# Nanobody designs against ribonuclease VapC

The target is bacterial ribonuclease VapC: MTVAPTHLLDTSVYSQVLKPRPLPSVVRRWQQLGDDRLAISSICEAELLYGLALRGSERLYASYERALKDRLRMFAVDRAVAVAFAASKAAQREKGRMVADLDLLIAATAKAHGLVVATTNAKHFNLLEGLAVEDWSQ

The starting nanobody, numbered sequentially along its chain, is: EVQLVESGGGLVQPGGSLRLSCTASGMSAVFASMGWYRQAPGNQRELAATIDFNGDTDYADSVKGRFTISRDKNTVYLQMNSLKPEDTAVYYCHLEALYDDDSSPEYWGQGTQVTVSS

Folding the sequences together gives this model.
């Protein structure tokens, strides 16, 4: 079965798996699309793992290994992503805007692979031109 | 279409061990509760073990300490140790989707036979 991803999850959606009460809107969208349609950036993985390291919880790390590790296709920051990132960051600087580099790298990953960013924090991505964004908070 | 495929059943002597596995396809099981029910001839189907998406487990009293449920992604496992003839049954994989105010859909596997006999 050959299915290509259509959506790139940011950390706000990806981390819902580790919450005691995930947002119903995220649960519904994730189930409707299925794992094969979802991907993450290596940046998103790094952010999740950093949060686990800060908590120092063996239970949460076990939940990550059980539920998330190796579940979704993961895209690295390769040359195509770097090119998209550089262009996006230069454009934001020209407009006098400050967007966090990690959000720009996630967005660049989505642009490079033609993916829709799924997020519960659409405001983080609304200023980025040429980016398809879905708000999974509702 | 959602499908649950079980494997790992068979014939074993009393005191032996078996490991069942069940893989869900056709949906993400990341937010689902998964588990195993069993049905001996002439009996009703009964819970053996469940594990929810948070990792919280529940076991029938008759199997506590002998069976261990675990999961990895869309696959649930049942490690059955110290098997007794009373454990002889068809074991069915079960998946219950977490959420939706309207319903929590349930799915069942075809079953795998476990026989504990001298």
């Amino acid at each position: 079965m050959t299915v290509a991803p259509t959506h790139l999850l940011d950390t706000s959606v990806y981390s819902q798996v580790l919450k005691p009460r995930p947002l119903p809107s995220v649960v519904r969208r994730w189930q409707q699309l299925g794992d094969d349609r979802l991907a993450i950036s290596s940046i998103c993985e790094a952010e999740l793992l950093y949060g686990l390291a800060l908590r120092g919880s063996e239970r949460l790390y076990a939940s990550y290994e059980r539920a998330l590790k190796d579940r979704l296709r993961m895209f690295a920051v390769d040359r195509a992503v770097a090119v998209a990132f550089a262009a996006s960051k230069a454009a934001q600087r020209e407009k006098g805007r400050m967007v966090a580099d990690l959000d720009l790298l996630i967005a660049a990953t989505a642009k490079a692979h033609g993916l829709v960013v799924a997020t519960t924090n659409a405001k983080h991505f609304n200023l980025l031109e040429g980016l398809a964004v879905e708000d999974w908070s509702q | 279409e959602v499908q649950l495929v079980e494997s790992g059943g068979g014939l074993v002597q009393p005191g032996g061990s078996l490991r069942l596995s069940c893989t869900a396809s056709g949906m993400s099981a990341v937010f689902a509760s998964m588990g195993w029910y069993r049905q001996a001839p002439g009996n009703q189907r009964e819970l053996a073990a469940t594990i929810d998406f948070n990792g919280d487990t529940d076991y029938a009293d008759s199997v506590k300490g002998r069976f261990t449920i675990s999961r990895d992604k869309n696959t649930v496992y049942l490690q059955m140790n110290s098997l007794k003839p009373e454990d002889t049954a068809v074991y069915y994989c079960h998946l219950e989707a977490l959420y939706d105010d309207d319903s929590s859909p349930e799915y069942w596997g075809q079953g795998t036979q476990v026989t504990v006999s001298s």

All structures here are predicted, and every outcome is computed from their interfaces rather than measured.

Variant 1. D52S/N54L/D58N/S103D is predicted to be helpful. In the binder's CDR2, N54 offers only a backbone hydrogen bond to target R66. L54 keeps it, adds another to target S63, and lays its side chain against target L18, K19 and P20. Framework K73 also comes to rest on target A67. Binder positions 52, 58 and 103 have no lasting contact before or after, so the new hydrophobic packing is the likeliest cause, although it is not tested alone. This variant becomes the parent sequence.

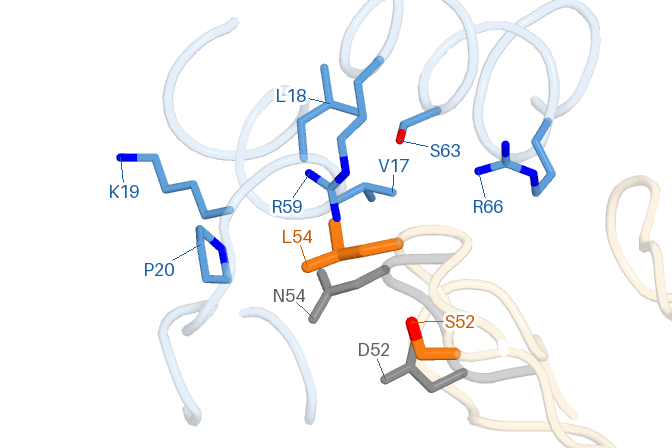
N54L and D52S near target L18, K19, P20, S63 and R66, with old side chains in gray, new ones in orange and target residues in blue. Dashes in these pictures mark polar contacts in a single prediction; the text counts only contacts that most of the models share.

Variant 2. S28E/L54T/G55Y/Y99S is predicted to be very damaging. No reliable pose emerges, so only the parent's contacts offer clues. Binder S28 in CDR1 hydrogen-bonds to target D35, which a glutamate might repel. The smaller T54 and S99 would probably give up the leucine's packing and the tyrosine's hold on target Q31. The parent stays.

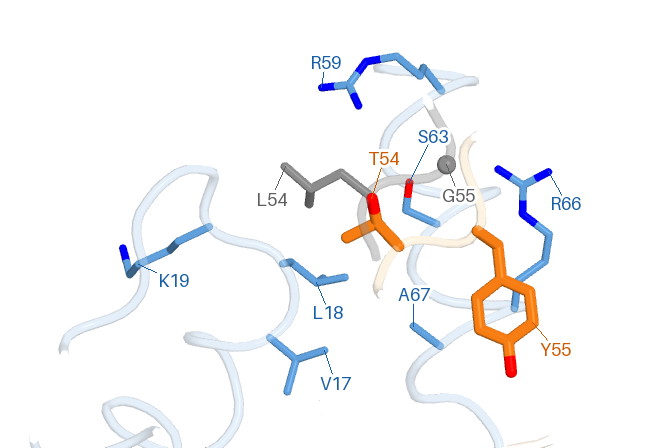
L54T and G55Y with target L18, K19, S63 and R66.

Variant 3. L54I/G55W/L98I/Y99F is expected to be a weaker binder than the parent, and is dropped. Its placement on the target is uncertain. Isoleucine branches closer to the backbone than leucine, which could disturb the fit of binder 54 against target L18 and of binder 98 against target P22. F99 lacks the hydroxyl that may bond to target Q31, and W55 adds bulk where glycine only grazes target R66.

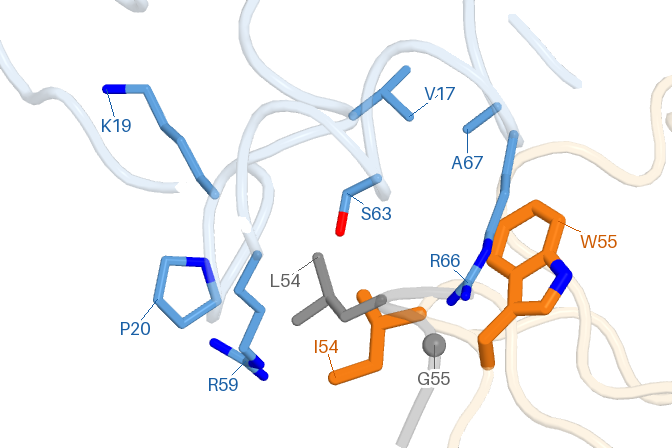
L54I and G55W with target K19, P20, S63 and R66.

Variant 4. V30A/F53S/A97V/L98K is predicted to stabilize the complex greatly. In CDR1, A30 retains the valine's packing on target V17 and R71 but not W30. Binder F53 and L98 both lie against target P22, whereas S53 merely brushes target A67 and K98 makes no consistent contact. V97 sits at the fringe of target V27 and Q31. Elsewhere, binder D103 gains a salt bridge to target R28, while L54 leaves target K19 and K73 leaves target A67. Shedding bulk may let the loops settle better, but the contacts do not single out a cause. All four replacements enter the parent sequence.

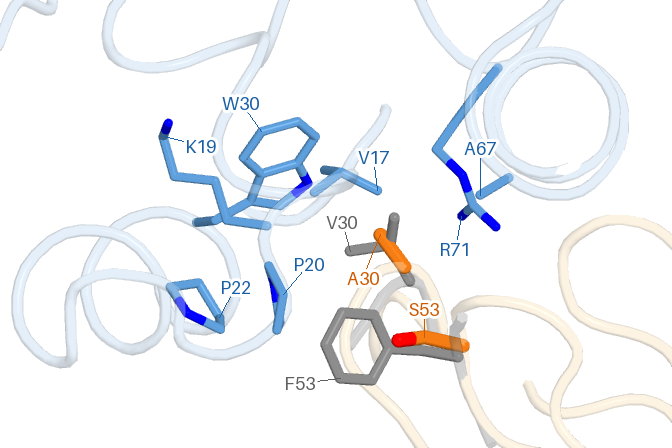
V30A and F53S with target V17, P22, W30, A67 and R71.

Variant 5. F31M/G55R/Y99E/D103Y is predicted to be highly harmful, and the parent is retained. The complex cannot be modelled with confidence. In the parent, binder F31 fills a largely nonpolar patch of target Q16, V17, P22, V27 and W30, and Y99 in CDR3 covers target V27, R28 and Q31. Losing both rings, along with the D103 salt bridge, plausibly removes too much support.

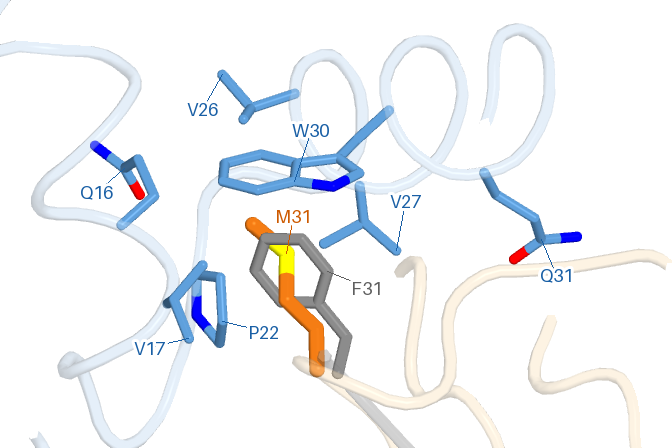
F31M with target Q16, V17, P22, V27 and W30.

Variant 6. L54E alone is predicted to destabilize the complex severely. The glutamate rests on target P20 and keeps the backbone bond to target R66, but loses the leucine's contacts with target L18 and S63. Farther away, binder Y99 comes off target Q31, and binder D100 trades its salt bridge with target R28 for packing on P24. A charged group seems a poor substitute for leucine beside target L18, even with basic residues nearby. The parent keeps L54.

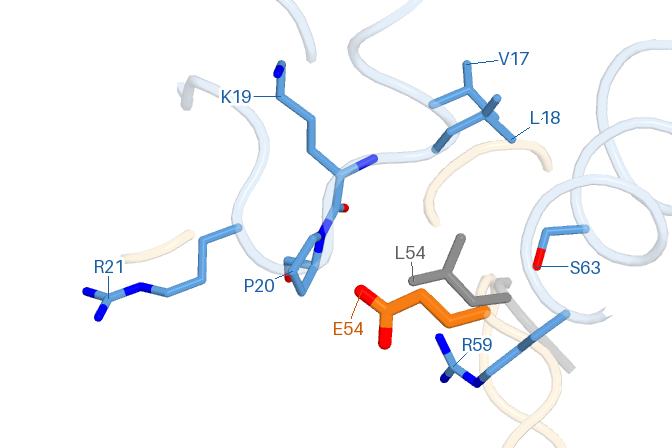
L54E with target L18, K19, P20, R59 and S63.

Variant 7. S28Y/F31L/L54V/D100E is expected to be a much weaker binder and is set aside. It yields no trustworthy arrangement. The parent's small S28 hydrogen-bonds to target D35 and R71, and through its backbone to Q31, a geometry tyrosine is unlikely to reproduce. L31 and V54 shrink hydrophobic anchors, while E100 lengthens a side chain paired with target R28. Any of these could contribute.

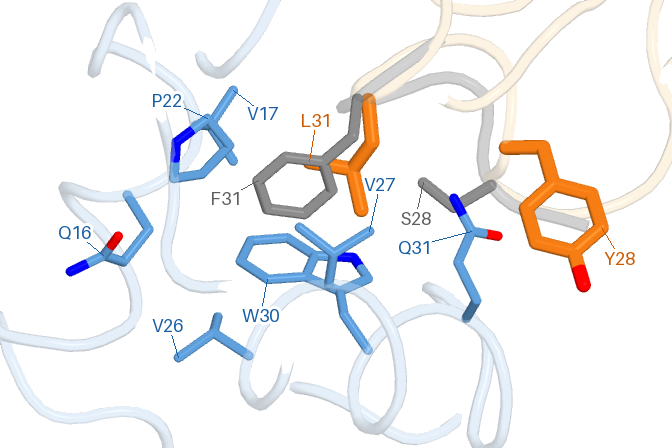
F31L and S28Y, laid onto the parent's pose, with target V17, P22, V27, W30 and Q31.

Variant 8. With S28N/F31Y/G55A/Y99W, the effect is predicted to be strongly damaging. Although the replacements look conservative, the binding mode is unresolved. Y31 would bring a hydroxyl into the nonpolar patch around target V17 and W30, and N28, A55 and W99 each need more room than the residue they replace. The parent is unchanged.

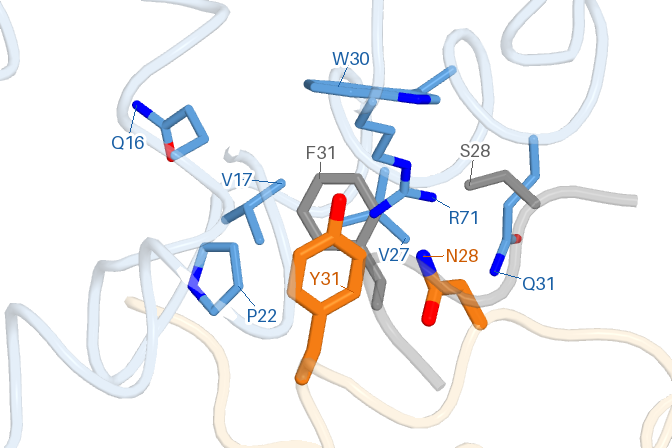
F31Y and S28N with target V17, V27, W30, Q31 and R71.

Variant 9. S28I/A29D/L54T/Y99F is predicted to be markedly harmful and is not kept. Without a dependable pose, the explanation is tentative. I28 cannot make the serine's side-chain hydrogen bonds, and T54 offers less nonpolar surface to target L18. D29 places a charge where alanine lightly touches target R71, but any attraction there does not rescue the combination.

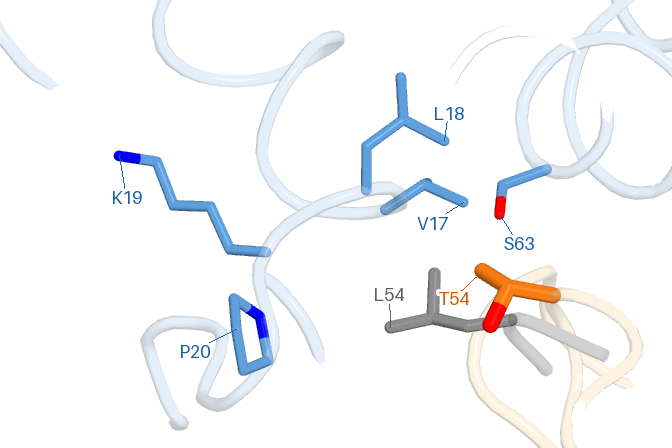
L54T with target V17, L18, K19, P20 and S63.

Variant 10. S28N/L54M/Y99F/D100P is predicted to destabilize the complex substantially, so the parent stands. No convincing docking is found. M54 and F99 preserve hydrophobic character, but P100 cannot pair with target R28 and constrains the CDR3 backbone. N28 may also fit target D35 less well than serine. Their separate effects remain unknown.

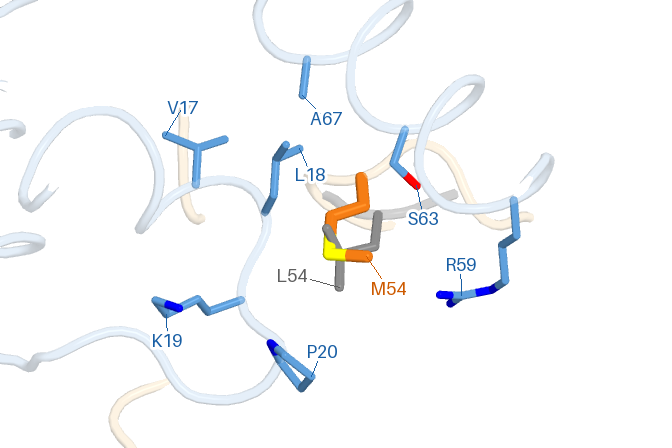
L54M with target L18, K19, P20 and S63.

Variant 11. P105T is predicted to be advantageous. Neither residue at this CDR3 position stays in contact with the target, yet binder V97 now packs against target Q31 and binder K73 against target K69. The benefit therefore appears indirect, perhaps because removing the proline lets the loop adjust. T105 joins the parent sequence.

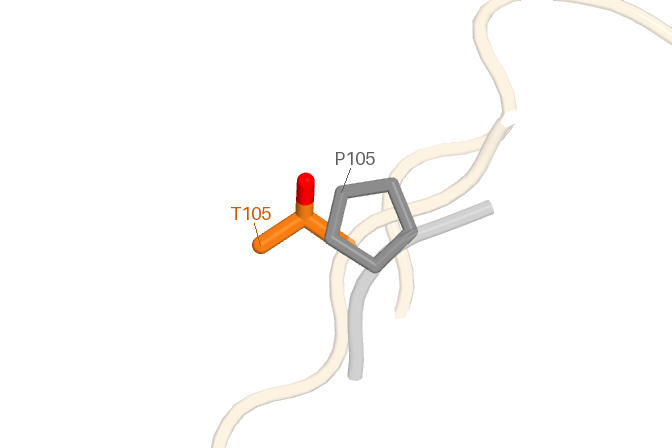
P105T, with no target residue close enough to be drawn.

Variant 12. S28T/A29Y/A30L/L54E is expected to be a far weaker binder and is discarded. Its orientation on the target is unclear. It includes L54E, already unfavorable alone in the previous parent, which may be explanation enough. The three larger CDR1 residues could also crowd the surface where binder A30 now meets target V17, W30 and R71.

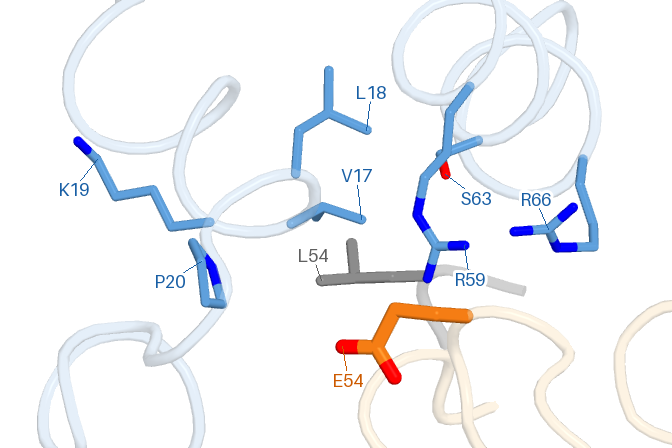
L54E with target L18, P20, R59, S63 and R66.

Variant 13. S53E is predicted to be harmful. Serine and glutamate alike only skim target A67, and the visible change is that binder A30 loses its packing on target W30. The contacts do not show how one leads to the other. The parent keeps S53.

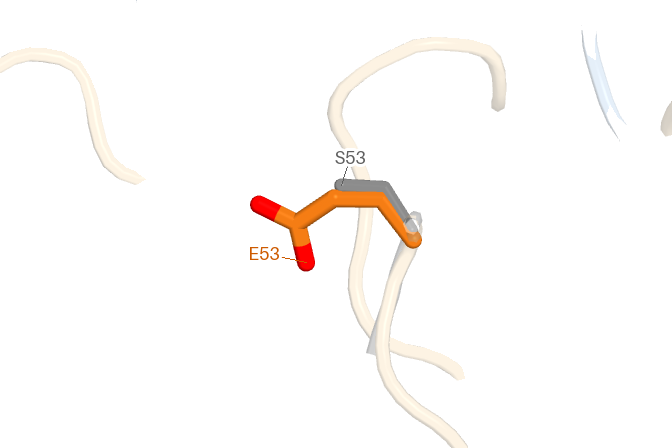
S53E, with no target residue close enough to be drawn.

Variant 14. S28Y/S53R/L54Y/D103A is predicted to be severely damaging. The binder shifts and makes new contacts. Its R53 hydrogen-bonds to the backbone of target V17 and K19, Y54 lies along target P20, R59, L60 and S63, and M27 reaches target W30, Q31 and D35. Binder Y28 packs on target V27 and Q31 but lacks the bond to D35. Meanwhile, binder A30 leaves target V17, W30 and R71, and A103 cannot bridge to target R28. The new contacts apparently fail to repay these losses, and the parent remains.

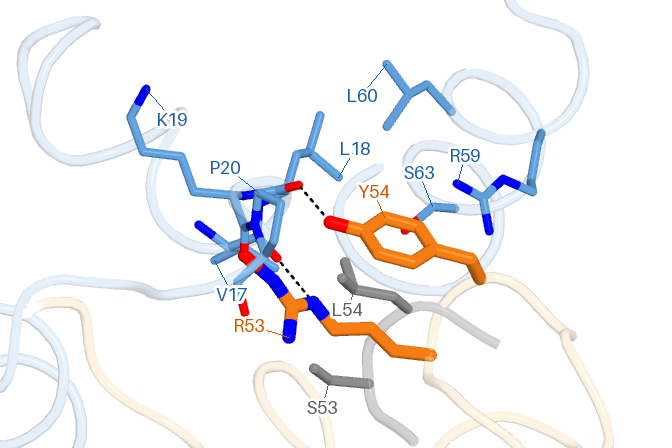
L54Y and S53R with target V17, L18, K19, P20, R59, L60 and S63.

Variant 15. E96V is predicted to be harmless, leaving the design about level with the parent. Neither side chain at this CDR3 position engages the target persistently, which fits the neutral result. The replacement is not carried forward.

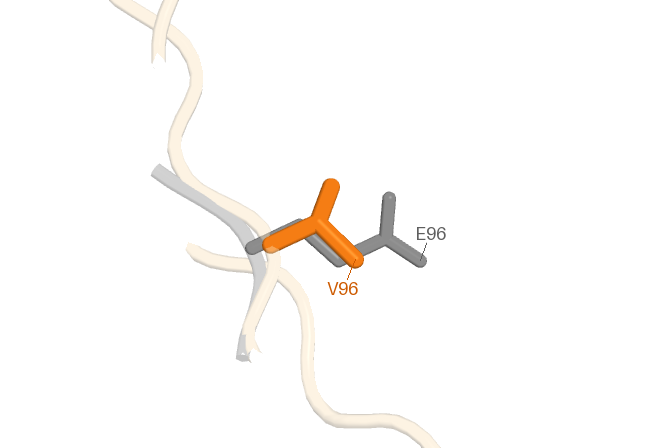
E96V, with no target residue close enough to be drawn.

Variant 16. S28I/G55Y/D56Y/V97W is predicted to destabilize the complex sharply. Binder I28 loses the serine's hydrogen bonds to target Q31 and D35, and Y56 reduces a salt bridge with target R59 to simple packing. W97 meets target Q31 as valine does. Binder Y55 settles on target R66, while framework R71 loses its packing there and framework K73 loses its bonds to the backbone of target E65 and R66. The tyrosine may be displacing the framework. The parent is kept.

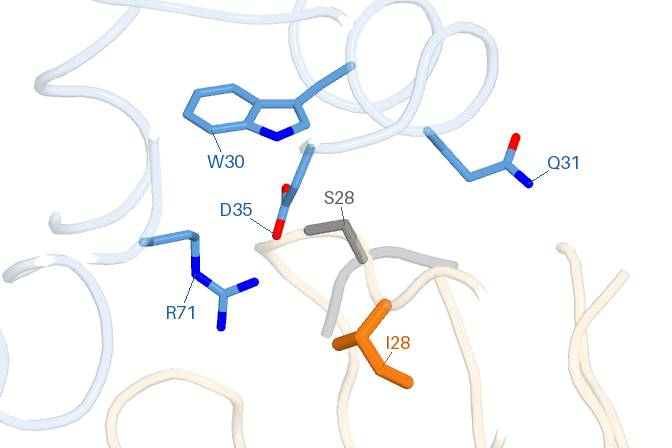
S28I with target W30, Q31, D35 and R71.

The best design is variant 11, which carries V30A/D52S/F53S/N54L/D58N/A97V/L98K/S103D/P105T. Its interface is modelled with confidence, and it is expected to be a much stronger binder than the starting nanobody.

Its sequence is: EVQLVESGGGLVQPGGSLRLSCTASGMSAAFASMGWYRQAPGNQRELAATISSLGDTNYADSVKGRFTISRDKNTVYLQMNSLKPEDTAVYYCHLEVKYDDDDSTEYWGQGTQVTVSS

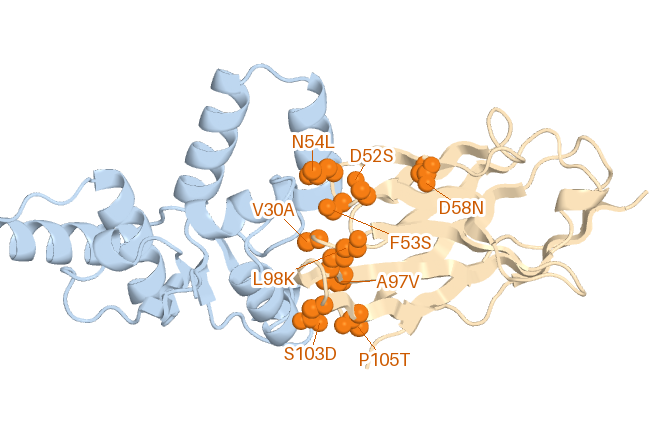
The whole final complex, with the target in pale blue, the binder in pale orange and side chains that differ from the start as orange spheres.

For this target, the predictions favor hydrophobic anchors flanked by short polar side chains. Binder F31 and the small A30 cover the patch around target V17 and W30, L54 lies on target L18 and P20, and Y99 with V97 covers the helix carrying target V27, R28 and Q31. Around them, binder S28 bonds to target D35, and the acidic D56 and D103 pair with target R59 and R28. The framework takes part too: binder R71 and K73 hold the target stretch from E65 to R71, and binder N74 bonds to target R71.

The clearest things to avoid in the binder are glutamate at 53 or 54 and proline at 105 in place of threonine, each tested alone. Every variant that replaces S28, F31, G55 or Y99 also fares worse, though always alongside other replacements, so keeping these four is prudent rather than individually established. Larger side chains that add contacts at the cost of existing hydrogen bonds and salt bridges are not favored.